Biochemist: A histidine gives this target its name: it is an HPt (histidine phosphotransfer) domain-containing protein from Ruegeria. The binder is a nanobody, and both chains are numbered sequentially.

Target: MTQTPENIQIYERKLQILRQKFIEGLHTRILTLEQYAIEFRTGENNHEVLDAIRRECHKLAGVAASFGFPDIGSRASEIDTAITSGTMTRDGVSESLEDLMNEMEDLLDNAQTNS

Starting nanobody: QVQLVESGGGLVQAGGSLRLSCAASGSTISIYPMGWYRQAPGKQRELVAVITGDGTTFYADSVEGRSTISSDNAKNTVYLQLSSLKPEDTAVYYCNAGRYLGPYTTEVEQYWGQGTQVTVSS

Co-folded model of the target and the binder:
Amino acid sequence: MTQTPENIQIYERKLQILRQKFIEGLHTRILTLEQYAIEFRTGENNHEVLDAIRRECHKLAGVAASFGFPDIGSRASEIDTAITSGTMTRDGVSESLEDLMNEMEDLLDNAQTNS
Amino acid sequence: QVQLVESGGGLVQAGGSLRLSCAASGSTISIYPMGWYRQAPGKQRELVAVITGDGTTFYADSVEGRSTISSDNAKNTVYLQLSSLKPEDTAVYYCNAGRYLGPYTTEVEQYWGQGTQVTVSS
């Protein structure tokens, strides 16, 4: 009875489809974060951009670990929390976003070579 | 580690509605794609609905338009609202939490509840 029933395999197949959709969507998430990072570095309306960054990181943190990418999830969660609490410097936000985007790009590169 | 407890099942007339609840403990539901499955006597367990941590949902064709999956992270609970119930919806409904164990594996960590009986009379 510890064997994987057919129903469990059906769930695993659906989870695999959702994971693939997440991976396929990473490029768009990277572009969105890059645009916000540029706006944050160059603009004077930092409150709106910070909230946009926080919202994207919050969404990413809510899903990345589920699909086996806990490092991405943790970085996104740290950014979300730091913005919410006001504990991160301007340079700290920019550095954390670069680290997050680099890790997302690495995931995409590995997915293309391993899929 | 993670325990899931379903509730809200019972006897209902055809055309009626029920709201099933799945209370989780041992971990937060936000890190798991949460799902509802059902199994009628003599049949295989089938997917009903899934919700992911970012709020994305998926529904089986057999219940699309008649069901809503939702979550309340503050209560660590996932819900399945069923409406326009039919006798063929009679089944034990199970809650499931599952996630991948790493970035380059197909292995999943998953947990199941004990199930709650839904019986739809004509």

What are we judging the mutants by?

Structural biologist: Every structure and outcome is computed, and none is measured in a lab. Each mutant is compared with the current lead, at first the starting nanobody, which has no reliable docked position.

Biochemist: What does R99Y do in the nanobody's CDR3?

Structural biologist: R99 has no contacts we can trust, and the mutant ranks worse. It too lacks a dependable pose, so the structure offers no explanation.

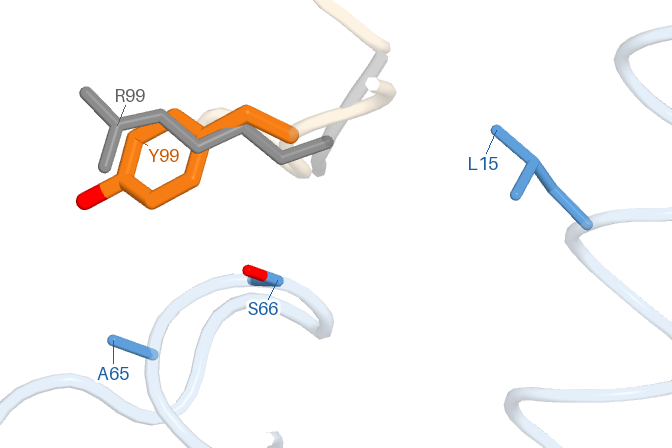
R99Y near target L15, A65 and S66, with the old side chain gray, the new one orange and target residues blue. Each close-up shows one of several predicted models, with close polar atoms joined by dashes; the text follows the consensus of the predictions, so the two can differ.

Biochemist: And S30R, in CDR1?

Structural biologist: S30 likewise has no established partner. The mutation is expected to enhance affinity, and this mutant becomes the current lead. R30 lies against target H58 and hydrogen-bonds to both its side chain and its backbone. Arginine's reach probably supplies an anchor that serine is too short to provide.

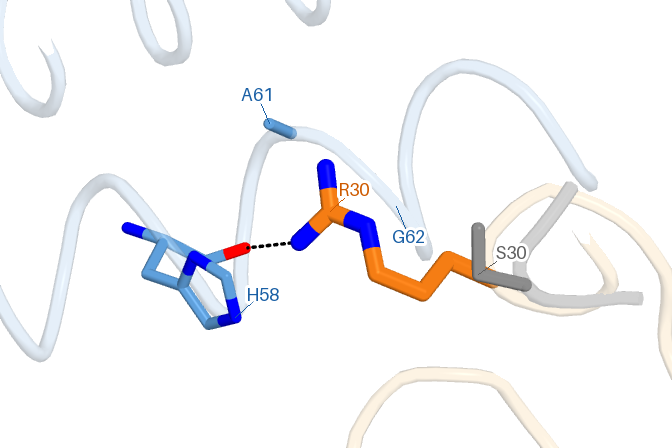
S30R with target H58, A61 and G62.

Biochemist: What about G102L, in CDR3?

Structural biologist: The backbone of G102 hydrogen-bonds to target R19. With leucine there, the nanobody is expected to be a much weaker binder, and it no longer docks convincingly. A bulky hydrophobic group may crowd the loop or distort its turn.

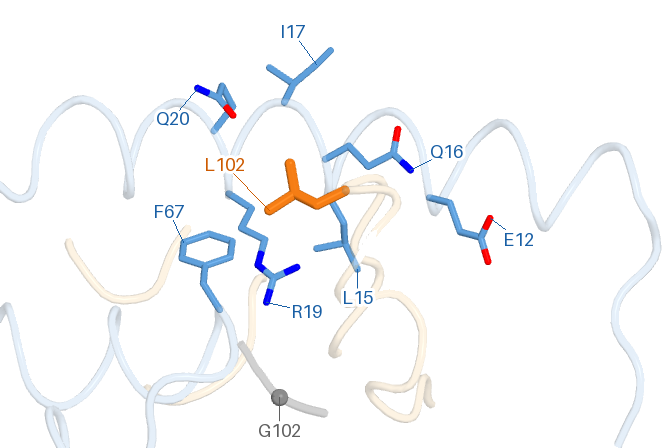
G102L overlaid on the earlier design's pose, with target L15, Q16, R19 and F67 among the residues drawn.

Biochemist: How does G102I compare?

Structural biologist: It replaces the same glycine, with its backbone bond to target R19, and ranks far worse than the current lead. Again the placement becomes uncertain. Isoleucine branches right next to the backbone and could restrict the loop, though the leucine result suggests a broader difficulty with greasy bulk here. Glycine stays.

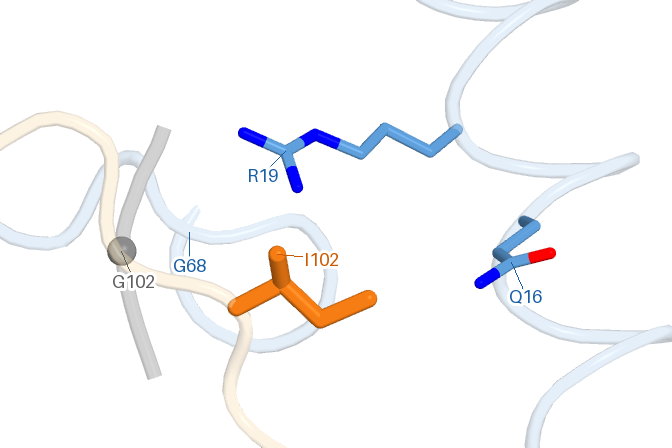
G102I with target Q16, R19 and G68.

Biochemist: What happens with G98L, also in CDR3?

Structural biologist: G98 makes a backbone hydrogen bond to target Y11. The mutation is predicted to be helpful and joins R30 in the current lead. L98 rests on target L15, and the nanobody shifts: its E46, L47 and F58 pick up target N7, Y11 and L18, respectively. Meanwhile R30 lets go of target H58, and I31 loses a backbone bond to target S66. The added hydrophobic packing apparently outweighs those losses.

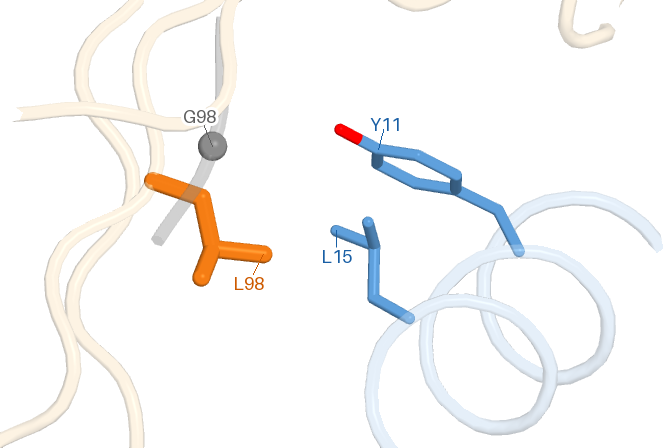
G98L with target Y11 and L15.

Biochemist: What if CDR3 loses a hydroxyl, through Y104F?

Structural biologist: Y104 sits against target L107 and N110. This change is expected to reduce affinity. F104 keeps only N110, and nanobody E46 parts from target N7. The hydroxyl may help seat the ring beside a polar neighbor, although it has no predicted hydrogen bond in the current lead.

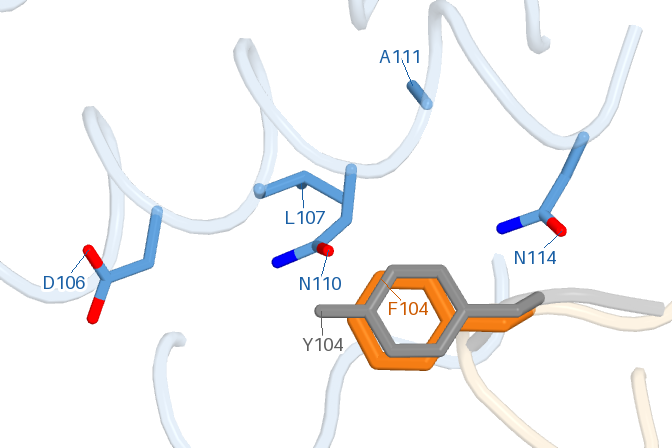
Y104F with target L107, N110 and N114 among the residues drawn.

Biochemist: And Y100H, in the same loop?

Structural biologist: Y100 hydrogen-bonds to the backbone of target L15 and nestles against target R19 and F67. Histidine is predicted to be very harmful, leaving no trustworthy pose. Its smaller, more polar ring probably cannot both fill that space and reach the backbone.

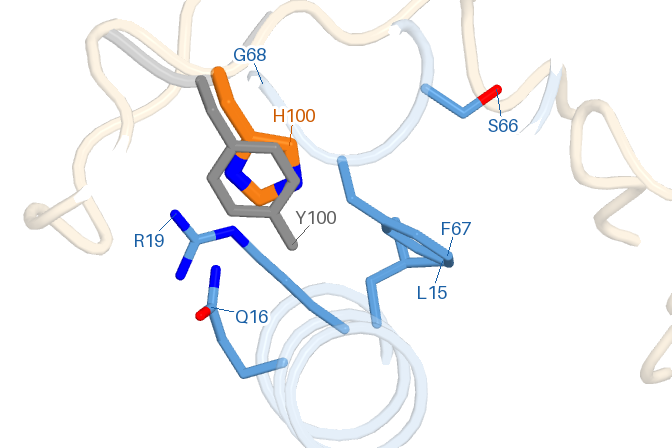
Y100H with target L15, R19 and F67 among the residues drawn.

Biochemist: Over in CDR1, what does Y32D do?

Structural biologist: Y32 only grazes target S66. The mutant ranks far worse and has no settled position on the target. So light a contact doesn't explain that. The ring might support the nanobody's own loops, or the new negative charge might be poorly accommodated.

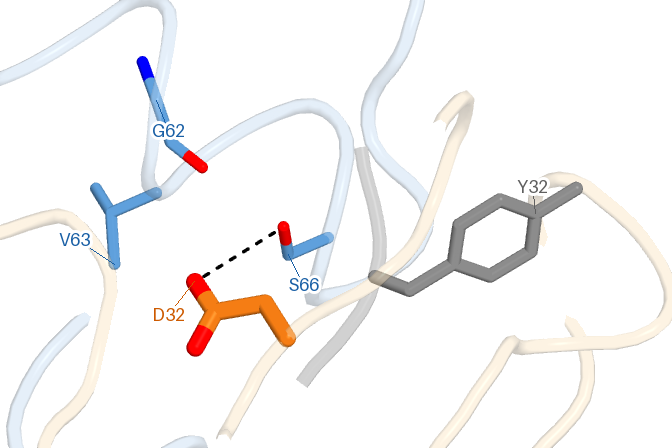
Y32D with target G62, V63 and S66.

Biochemist: What comes of L98Y?

Structural biologist: L98 leans on target L15, and the tyrosine version is expected to be a weaker binder. Y98 touches target Y11, E12 and L15 and hydrogen-bonds to E12. Nanobody T56 and Y100 also reach target L18 and G68, respectively, but nanobody Q110 loses its own bond to E12. Perhaps the large ring merely trades polar partners while fitting less comfortably. Extra contacts need not mean a better interface.

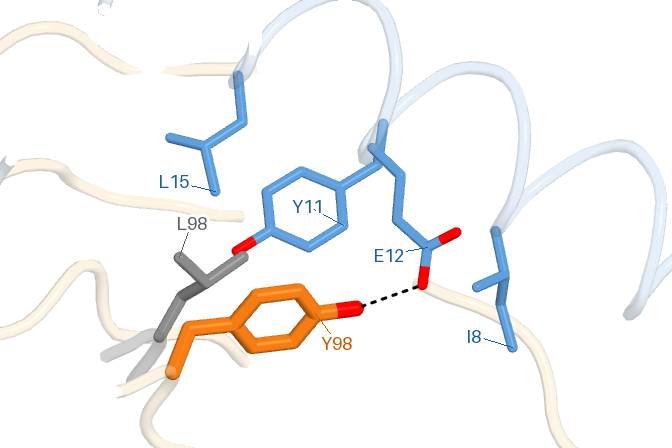
L98Y with target I8, Y11, E12 and L15.

Biochemist: How does P103G fare in CDR3?

Structural biologist: P103 lies against target F69. Glycine is expected to reduce affinity sharply, and the docking becomes unreliable. Proline offers both a nonpolar face for the aromatic ring and a stiff backbone. Glycine removes them together, so either could matter.

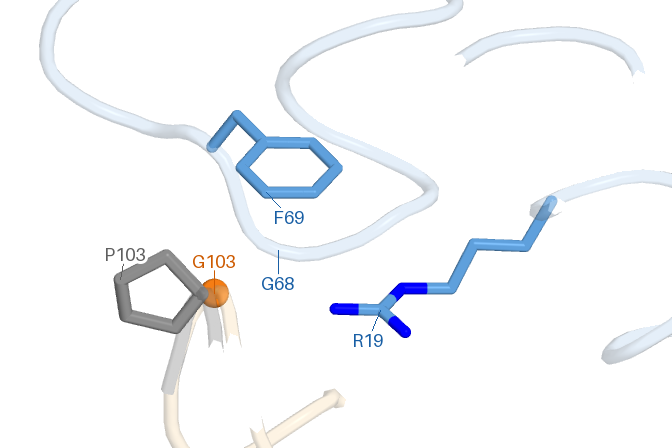
P103G with target R19, G68 and F69.

Biochemist: What about F58N, in the nanobody's CDR2?

Structural biologist: F58 covers target K14, L15 and L18. This mutant ranks far worse, with no credible pose. The leucines and the lysine's hydrocarbon stem form a greasy patch, which a small polar amide presumably covers poorly.

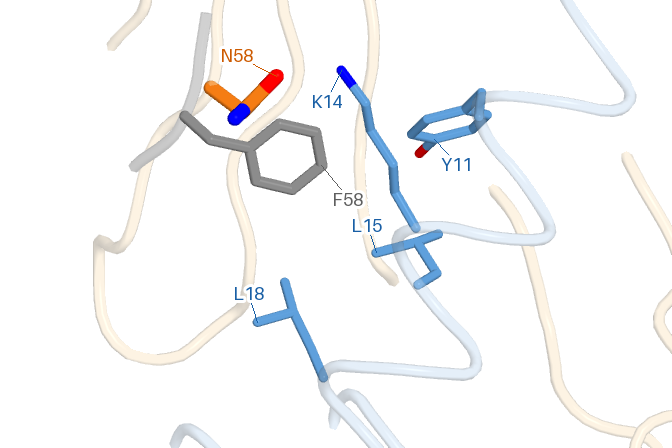
F58N with target Y11, K14, L15 and L18.

Biochemist: Back at position 104, what does Y104L do?

Structural biologist: The tyrosine contacts target L107 and N110, and swapping it for leucine is predicted to be harmful. L104 retains only N110, while nanobody E46 loses target N7 and nanobody F58 loses target L18. Like phenylalanine, leucine is shorter than tyrosine and has no polar tip, so reach or polarity may be what counts.

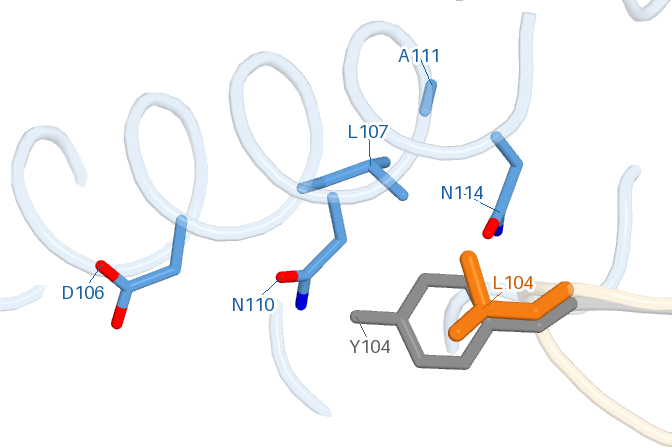
Y104L with target L107, N110 and N114 among the residues drawn.

Biochemist: And P33L, in CDR1?

Structural biologist: P33 touches target L15 and S66. The mutant ranks far better and takes over as the current lead, keeping R30 and L98. L33 fits against target S66 and F67, and the pose moves again. R30 regains a hydrogen bond to target H58, D54 forms a salt bridge with target R29, and R99 meets target S66. Nanobody E46 and Q110 give up target N7 and E12. Leucine's reach toward F67, perhaps with a freer backbone, seems to let CDR1 and CDR2 settle onto the target together.

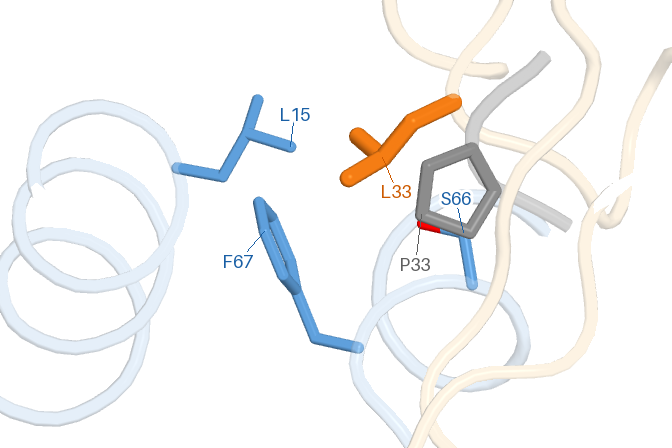
P33L with target L15, S66 and F67.

Biochemist: What does L33N do at that spot?

Structural biologist: L33 is in contact with target S66 and F67, and asparagine ranks worse. N33 touches target L15 and F67 and hydrogen-bonds to the S66 backbone, while nanobody V50 gains target Y11. The two side chains are similar in size, so the likely issue is polarity: the new bond may not repay the cost of stripping water from an amide.

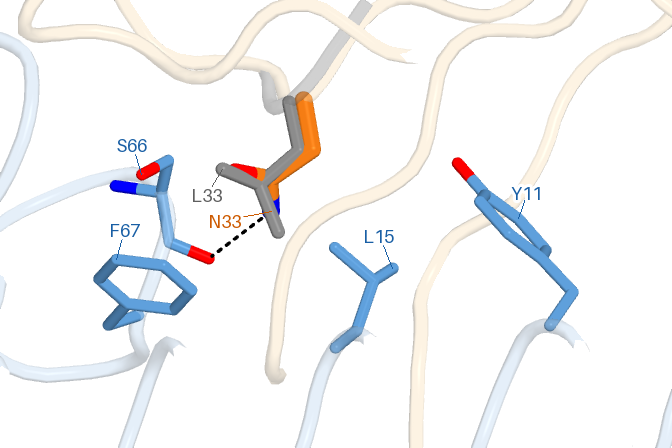
L33N with target Y11, L15, S66 and F67.

Biochemist: What about G102R in this background?

Structural biologist: G102 still bonds to target R19 through its backbone. Arginine is predicted to be harmless, ranking about level, so the current lead stands. The backbone bond survives, and nanobody V108 gains target I8. Evidently glycine is not essential here. A flexible, charged side chain may escape into solvent, though leucine and isoleucine were assessed in an earlier lead, which clouds the comparison.

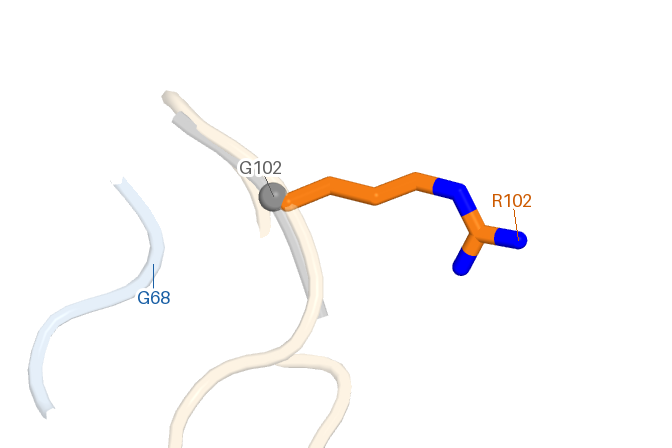
G102R with target G68.

Biochemist: And the opposite charge, G102D?

Structural biologist: Starting from the same glycine and its bond to target R19, this mutant is expected to be a weaker binder. That bond persists, and the backbone of nanobody R45 adds one to target Y11, so the contacts don't account for the drop. Aspartate might hold its charge too close to the loop.

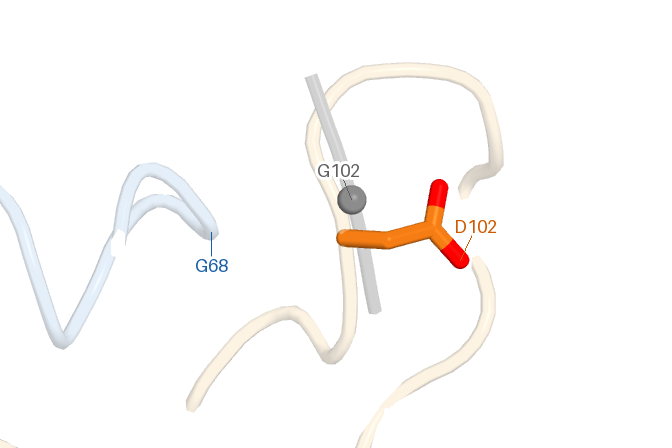
G102D with target G68.

Biochemist: What does F58R do in CDR2?

Structural biologist: Nanobody F58 now rests on target K14 and L18. Arginine is expected to reduce affinity greatly, and no firm pose emerges. As with asparagine, a polar group replaces the ring over a hydrophobic patch, and repulsion from K14 could add to the cost.

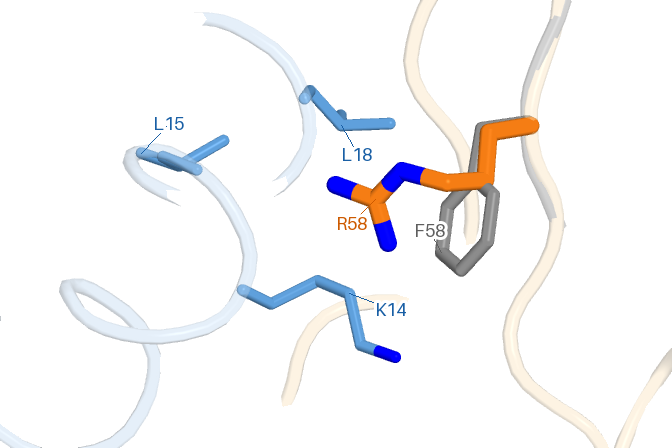
F58R overlaid on the earlier design's pose, with target K14, L15 and L18.

Biochemist: And T106S, in CDR3?

Structural biologist: T106 sits against target Q16. The mutant ranks about the same and is not carried forward. S106 hydrogen-bonds to Q16 instead, plausibly an even trade for the lost methyl group.

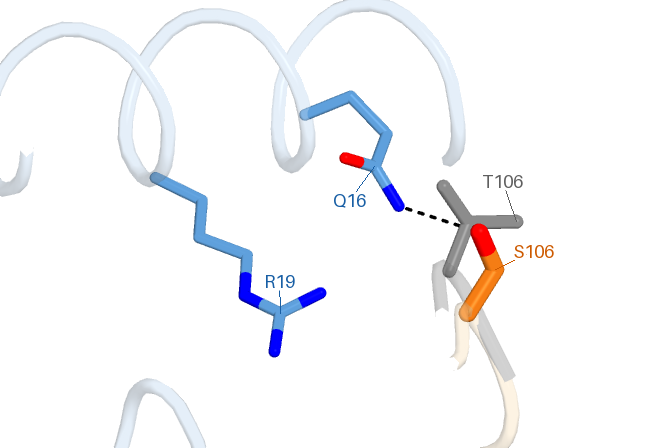
T106S with target Q16 and R19.

Biochemist: Which design comes out on top?

Structural biologist: The one carrying S30R, P33L and G98L. It ranks far better than the start, though its predicted interface is only moderately confident.

Final nanobody: QVQLVESGGGLVQAGGSLRLSCAASGSTIRIYLMGWYRQAPGKQRELVAVITGDGTTFYADSVEGRSTISSDNAKNTVYLQLSSLKPEDTAVYYCNALRYLGPYTTEVEQYWGQGTQVTVSS

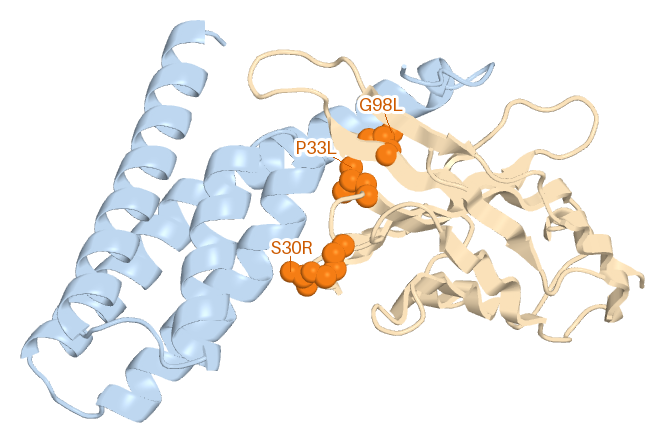
The whole final complex, with the target pale blue, the nanobody pale orange and side chains that differ from the start as orange spheres.

Biochemist: So what does this target want from a binder?

Structural biologist: The predictions favor a hydrophobic center with polar anchors around it. Leucine at nanobody position 33 and tyrosine at 100 meet target S66 and F67, with Y100 also bonding to the L15 backbone. Phenylalanine at 58 covers target K14 and L18, and proline at 103 meets target F69. At the edges, arginine at 30 holds target H58, D54 pairs with target R29, and tyrosine at 104 now hydrogen-bonds to target N110. The backbones of nanobody G102 and T105 engage target R19.

They also favor tyrosine over aspartate at nanobody position 32, and leucine over glycine or tyrosine at 98, although L98 has no clear target contact in the final pose. Position 102 accepts glycine or arginine, and 106 threonine or serine. They disfavor polar replacements at 33 and 58, histidine at 100, glycine at 103, shorter nonpolar side chains at 104, and leucine, isoleucine or aspartate at 102.